# Substitutions in a nanobody against a molybdenum cofactor oxidoreductase domain

The starting design was a 114-residue nanobody, modelled with its three CDR loops and part of its framework against a bacterial protein containing a molybdenum cofactor oxidoreductase dimerisation domain. All structures and binding effects here were inferred by computation, not observed in experiments.

Target sequence: MHIATAWQVKSLITQPESSLEFSTGTPINVRGHAWAGENQIDKVMVSTDFGLQWQETRLIPPSNRYAWFHWEIELTLVNKGYYEIWARASDNTGAAQPFSQPWNPKGYLGNIIHRVPISIVT

Starting nanobody: QVQLVESGGGLVQAGGSLRLSCAASGSSSEYILEGWYRQAPGKQRELVAAIIDGKTTKYADSVKGRFTLSRDNAKNTVYLQMNSLKPEDTAVYYCNVIDSDPYWGQGTQVTVSS

Computed backbone of the complex, before any changes:
């Protein structure tokens, strides 16, 4: 059993939905959840350029230690094209979500970054 | 740990061609991203072309139809074929691969004279 993966730092993007289209210059509200098990979330960062640059989101702490952190950021993209929103959380021990995970013989998926494709059209 | 060796840059006249190479060593050949970025003087680094999840190749609009990204699996090497080069393609070109961590090359200068 691989119970330890429930304790690893993780984040998910809850908005926008995958494959949505936006106009250039239109604000995009990006929101999600994050958790670090018994550790504390330090920050959630987002990238729209495949990990080249990262922006810090606003964290909204939960009302109790077992609930999720919420996070949000507003993004504006000025060039047409294909993008992915990447979200990466880190905790107070310095651990951060990996970009990919090696094959796991136990069949568990790890806590890799969450990636949501979007397009800027018009 | 992944080591990247870039080659193929140089000086070329407008309308000419160059082929950049990026050989990767020291890790698996299964990357979530592999490709090329560039940075012109005074500008931010930007995506030129990348193979995403080994399936989808994306190009910057400014290079579509002129640049082709390809891969030689036996050599664990990606190539950027740059045709119909323009002075605005002048930049330092950086190889990037991402497996569990991102890795960058040292950069290779491409200069296109008019």

Numbering runs sequentially along each chain, with no antibody numbering scheme. The binder's L33, L47 and I52 gathered around target F50, while its framework residues Y37, R45 and W104 met target L52. Binder Y37 also hydrogen-bonded to the backbone of target D49.

In CDR2, I52 and K58 touched target Y82, and D53 formed a salt bridge with target R115. In CDR3, I98 rested on target W86 and P102 on target F99, while the backbone between them hydrogen-bonded to target F99 and S100.

## Step 1: I32Q

The I32Q variant's affinity probably sank far below that of the starting design. In CDR1, I32 had only grazed target W86, F99, S100 and R115, yet with glutamine the model could not place the binder reliably. A polar amide may be a poor fit beside those aromatic rings. The substitution was dropped.

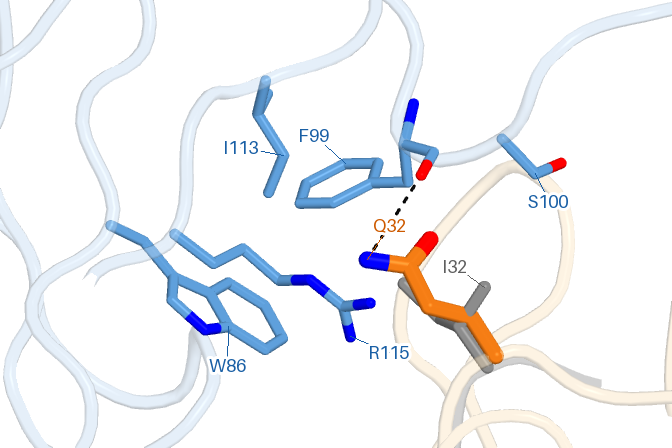
I32Q near target W86, F99 and R115, with the old side chain in gray, the new one in orange and target residues in blue. The close-ups each come from a single predicted structure, whose polar contacts are dashed; a bond that most other predictions lack is treated as absent in the text.

## Step 2: L33F

In this model, L33F appeared to leave the binder better at binding the target. Both leucine and phenylalanine lay against target F50, but the larger ring plausibly covered it more fully. Binder D99 also gained a backbone-to-backbone hydrogen bond with target S100. This became the best design so far.

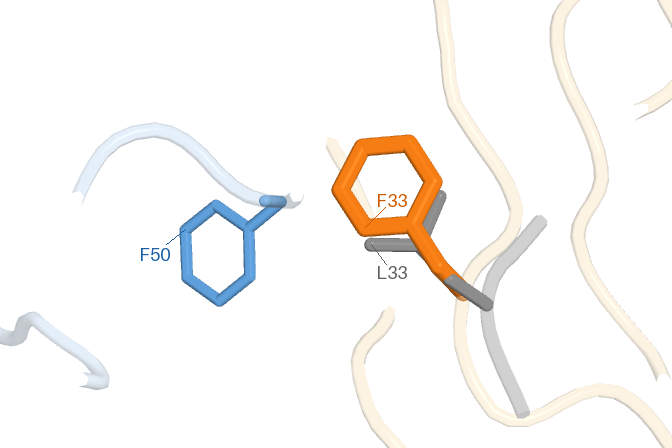
L33F beside target F50.

## Step 3: S100Y

According to the prediction, S100Y made the binder no better or worse at holding the target. Tyrosine kept this CDR3 position's backbone hydrogen bonds to target F99 and S100 and its contact with target P102, and also reached target P98. The extra contact brought no evident benefit, so serine stayed.

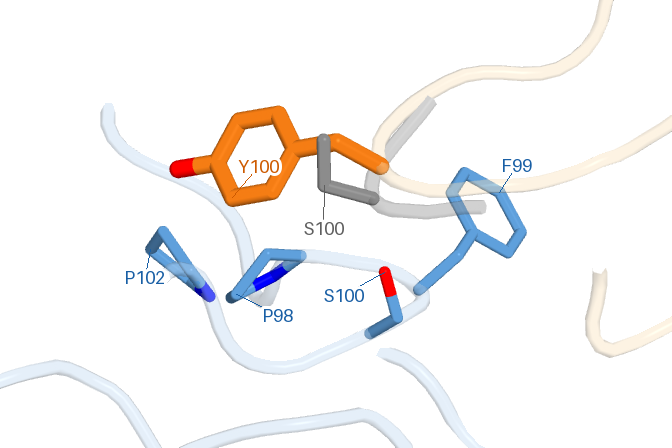
S100Y with target P98, F99, S100 and P102.

## Step 4: D99Y

Given D99Y, the binder likely bound the target no differently. Both residues hydrogen-bonded to target S100 through their backbone, which probably explains why exchanging a small acid for a large aromatic mattered so little. D99 was retained.

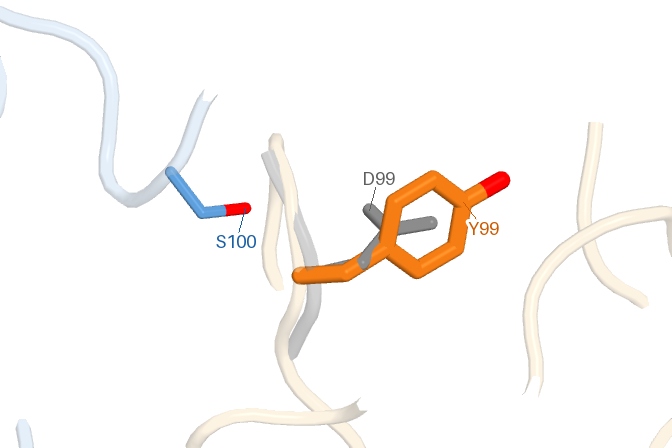
D99Y beside target S100.

## Step 5: I32E and D53Y

For I32E with D53Y, predicted binding was far lower. In the best design so far, I32 lay against target W86, F99 and R115, and D53 paired with target R115 despite the like charge of target E84 nearby. The variant had no dependable docked position. Placing a charge beside aromatic rings and removing the salt bridge could each have hurt, and both substitutions were discarded.

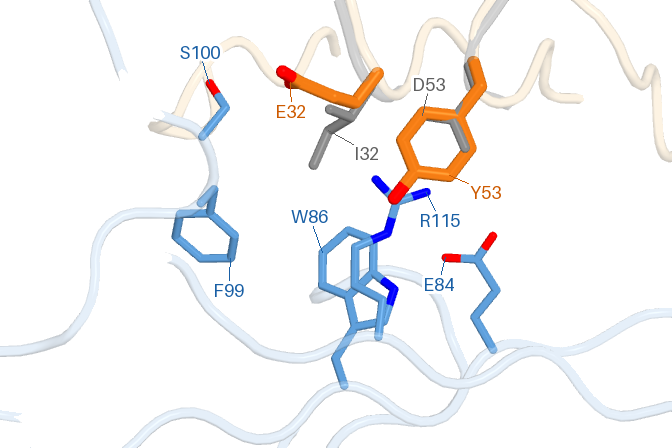
I32E and D53Y laid onto the earlier design's pose, near target E84, W86, F99 and R115.

## Step 6: P102F

The P102F variant's affinity probably fell below that of the best design so far. Phenylalanine kept proline's contact with target F99 and added target G51, but binder S100 lost its backbone hydrogen bond to target F99. Proline's rigidity may have helped hold CDR3 in shape, and it stayed.

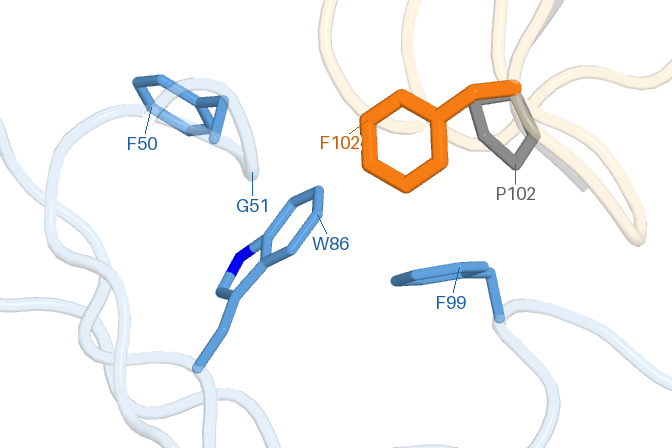
P102F near target G51 and F99.

## Step 7: I98L

In the model, I98L appeared to leave the binder far worse at binding. Both isomers touched target W86 and F99, so the contacts did not explain the drop. Isoleucine branches closer to the backbone, which might suit the available space or the loop's conformation. I98 was kept.

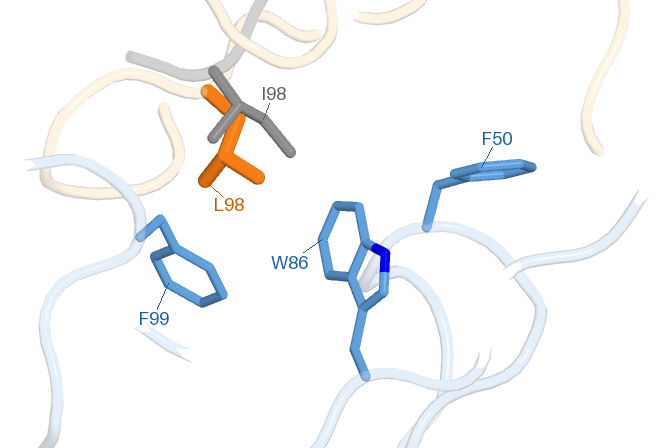
I98L with target F50, W86 and F99.

## Step 8: D99G and P102L

According to the prediction, D99G with P102L made the binder worse at holding the target. Glycine preserved the backbone hydrogen bonds to target S100. Leucine only brushed target G51 and F99, whereas proline had sat against F99, and binder T56 lost a contact with target Y82. Adding glycine and removing proline could both have loosened CDR3. Neither was kept.

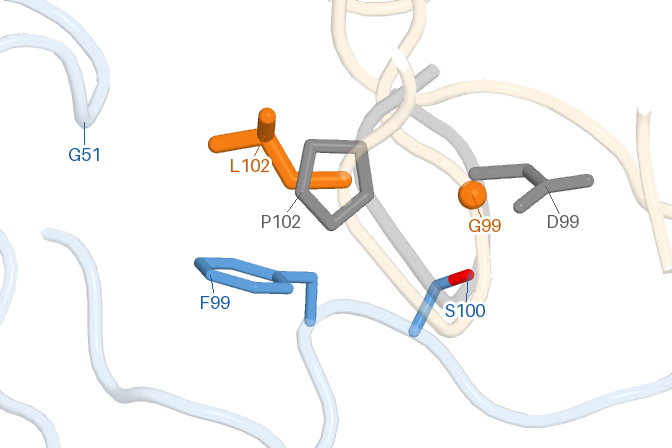
D99G and P102L near target G51, F99 and S100.

## Step 9: K58I

With K58I, the binder likely bound the target better. In CDR2, lysine had touched target F50 and hydrogen-bonded to the backbone of target Y82. Isoleucine gave up that bond and nestled against both residues, while binder I52 and T56 lost contact with target Y82. A compact hydrophobic side chain seemed to suit this aromatic pair, and the variant became the best design so far.

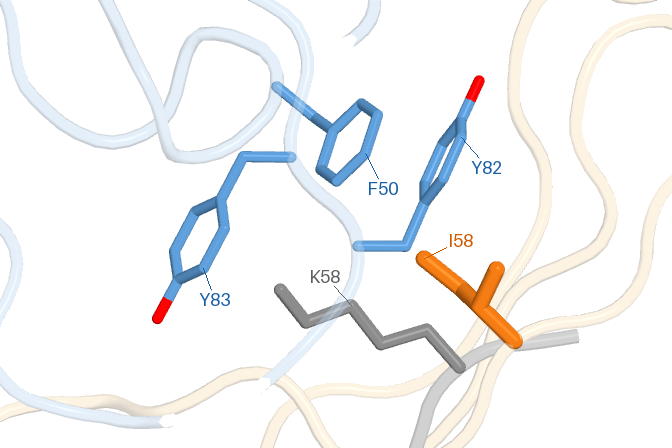
K58I with target F50, Y82 and Y83.

## Step 10: S100Y

For S100Y, now alongside I58, predicted binding was steady. Tyrosine reproduced serine's backbone hydrogen bonds to target F99 and S100 and its contact with target P102. The larger side chain found no additional partner, and it was not adopted.

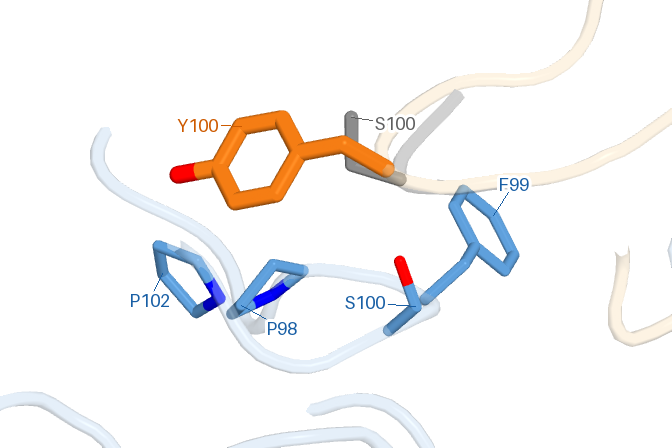
S100Y near target P98, F99, S100 and P102.

## Step 11: D99N

The D99N variant's affinity probably stayed level with that of the best design so far. Asparagine removed the charge while preserving the backbone hydrogen bonds to target S100, further suggesting that this side chain contributed little. D99 remained.

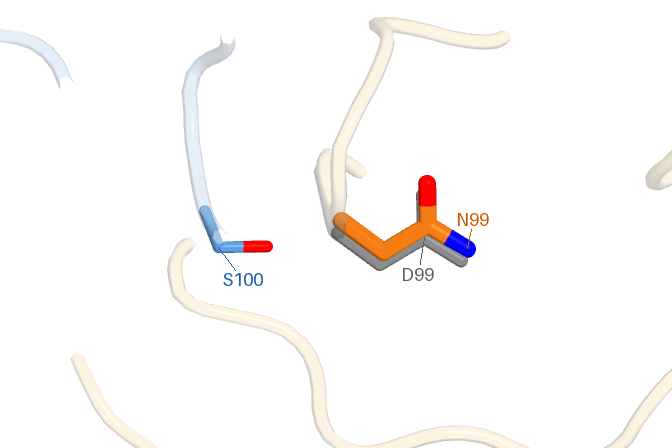
D99N next to target S100.

## Step 12: I52L and T56K

In this model, I52L with T56K appeared to leave the binder better at binding. Binder I52 had touched only target F50, whereas leucine also reached target Y82. T56 had no lasting target contact, but lysine lay against target Y82, perhaps using its long hydrocarbon stem.

Elsewhere, binder I32 lost contact with target R115, and the backbone-to-backbone bonds from binder D99 and S100 to target S100 and F99 disappeared. Better coverage of target Y82 may have outweighed those losses, though neither substitution was tested alone. Both were carried into the new best design so far.

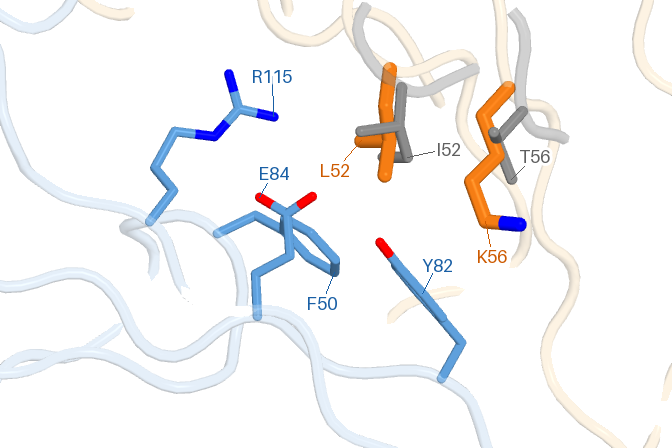
I52L and T56K with target F50, Y82, E84 and R115.

## Step 13: L52P and I58R

According to the prediction, L52P with I58R made the binder far worse at holding the target. Both positions kept target F50 but lost target Y82. Proline met target E84 instead, while arginine touched target Y83 and hydrogen-bonded to the backbone of target T48.

The wider interface shifted too: binder I32 traded target W86 for R115, binder R45 left target L52, and binder A50 and D61 reached target F50 and N79, respectively. The new contacts apparently could not replace the lost hydrophobic ones, and the pair was dropped.

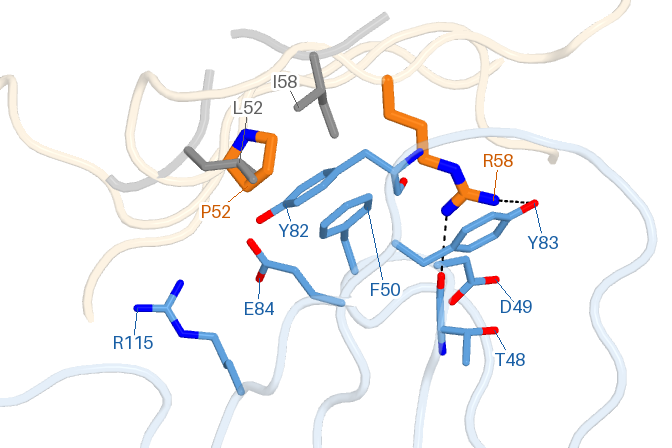
L52P and I58R near target T48, F50, Y82, Y83 and E84.

## Step 14: F33Y and S100M

Given F33Y and S100M, the binder likely bound the target worse. Tyrosine still lay against target F50. Methionine kept the backbone bond to target S100, restored the one to target F99 and touched target P102, but binder I32 lost target W86. Since position 100 had tolerated a large residue, the added hydroxyl at 33 was the likelier cause, though it was not isolated. Neither substitution was kept.

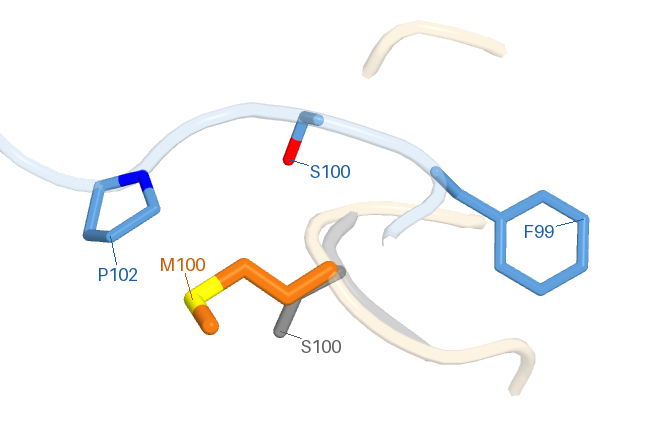
S100M with target F99, S100 and P102.

## Step 15: I58E and S100D

For I58E with S100D, predicted binding was lower. Glutamate kept isoleucine's contact with target Y82 but lost target F50. Aspartate preserved the backbone bond to target S100, and binder D99 regained its backbone-to-backbone bond with that residue. Weaker hydrophobic contact at 58 was a plausible cause, but either new charge could have contributed. Both were discarded.

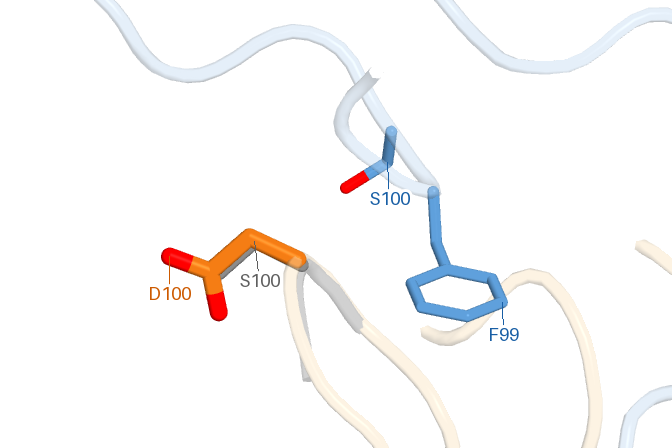
S100D near target F99 and S100.

## Step 16: S100L

The S100L variant's affinity probably matched that of the best design so far. Leucine kept the backbone bond to target S100 and added contact with target P102. As with tyrosine, extra bulk here seemed to offer little, so serine stayed.

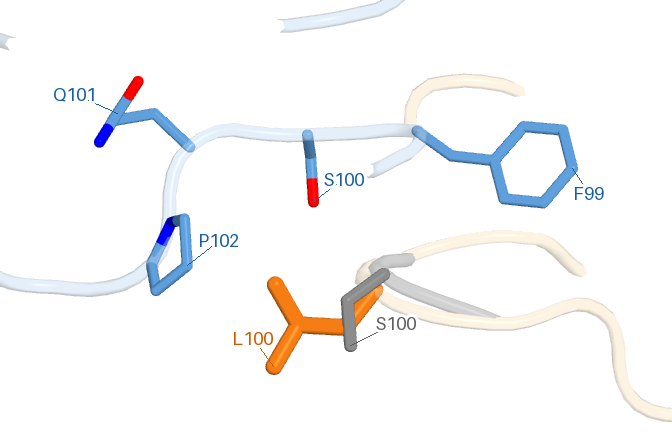
S100L with target F99, S100, Q101 and P102.

## Step 17: I32V and I98R

In the model, I32V with I98R appeared to leave the binder far worse at binding. Both isoleucines had rested on target W86 and F99. Valine still did, but arginine turned away to touch target L52 and hydrogen-bond to the backbone of target D49 and F50.

Binder Y37 lost its bond to target D49, binder R45 lost target L52, and binder L52 lost target Y82. Arginine may have disrupted the interface, although a cost from the smaller valine could not be excluded. The pair was dropped.

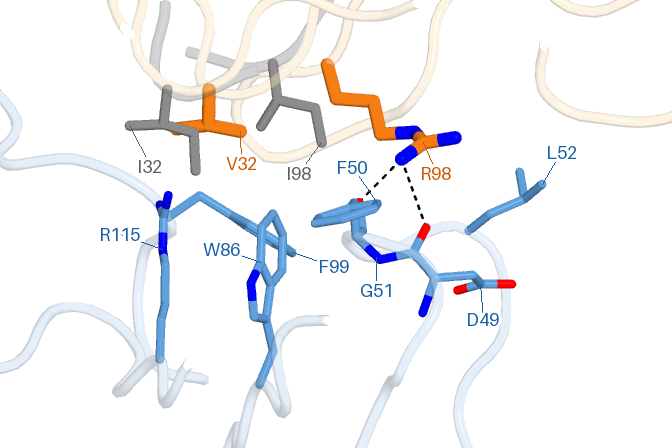
I32V and I98R with target D49, F50, L52, W86 and F99.

## The final design

The best design overall came from step 12 and carried L33F, I52L, T56K and K58I. It was predicted to bind far better than the starting design, with a confidently modelled interface.

Final nanobody: QVQLVESGGGLVQAGGSLRLSCAASGSSSEYIFEGWYRQAPGKQRELVAAILDGKKTIYADSVKGRFTLSRDNAKNTVYLQMNSLKPEDTAVYYCNVIDSDPYWGQGTQVTVSS

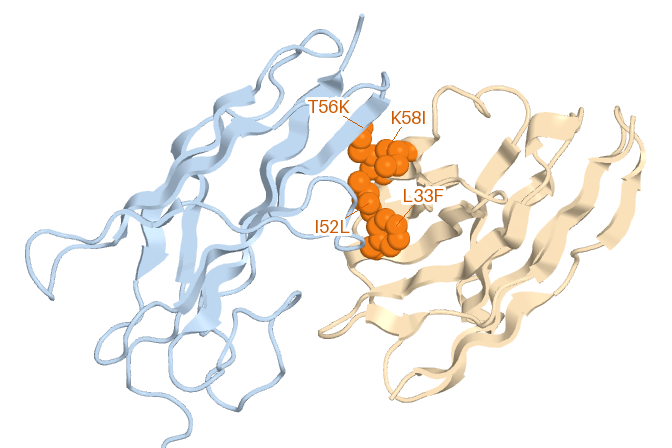
The whole final complex, with the target in pale blue, the binder in pale orange and side chains that differ from the start as orange spheres.

## What this target wants from a binder

The predictions favored close hydrophobic coverage of the target's aromatic residues. Around target F50 and Y82, that meant phenylalanine at binder position 33, isoleucine at 58, and the combination of leucine at 52 with lysine at 56. Against target W86 and F99, they favored isoleucine at 32 and 98, with proline at 102 beside target F99.

The binder's D53 salt bridge to target R115 and its framework contacts through Y37, R45, L47 and W104 persisted, though their individual value was not tested. Binder positions 99 and 100 worked mainly through their backbone, tolerating tyrosine or asparagine at 99 and tyrosine or leucine at 100 without predicted gain.

The predictions argued against polar or charged replacements at binder positions 32, 58 and 98, and against proline at 52, although most of that evidence came from paired substitutions. They also disfavored replacing binder P102, and even the conservative swap to leucine at 98.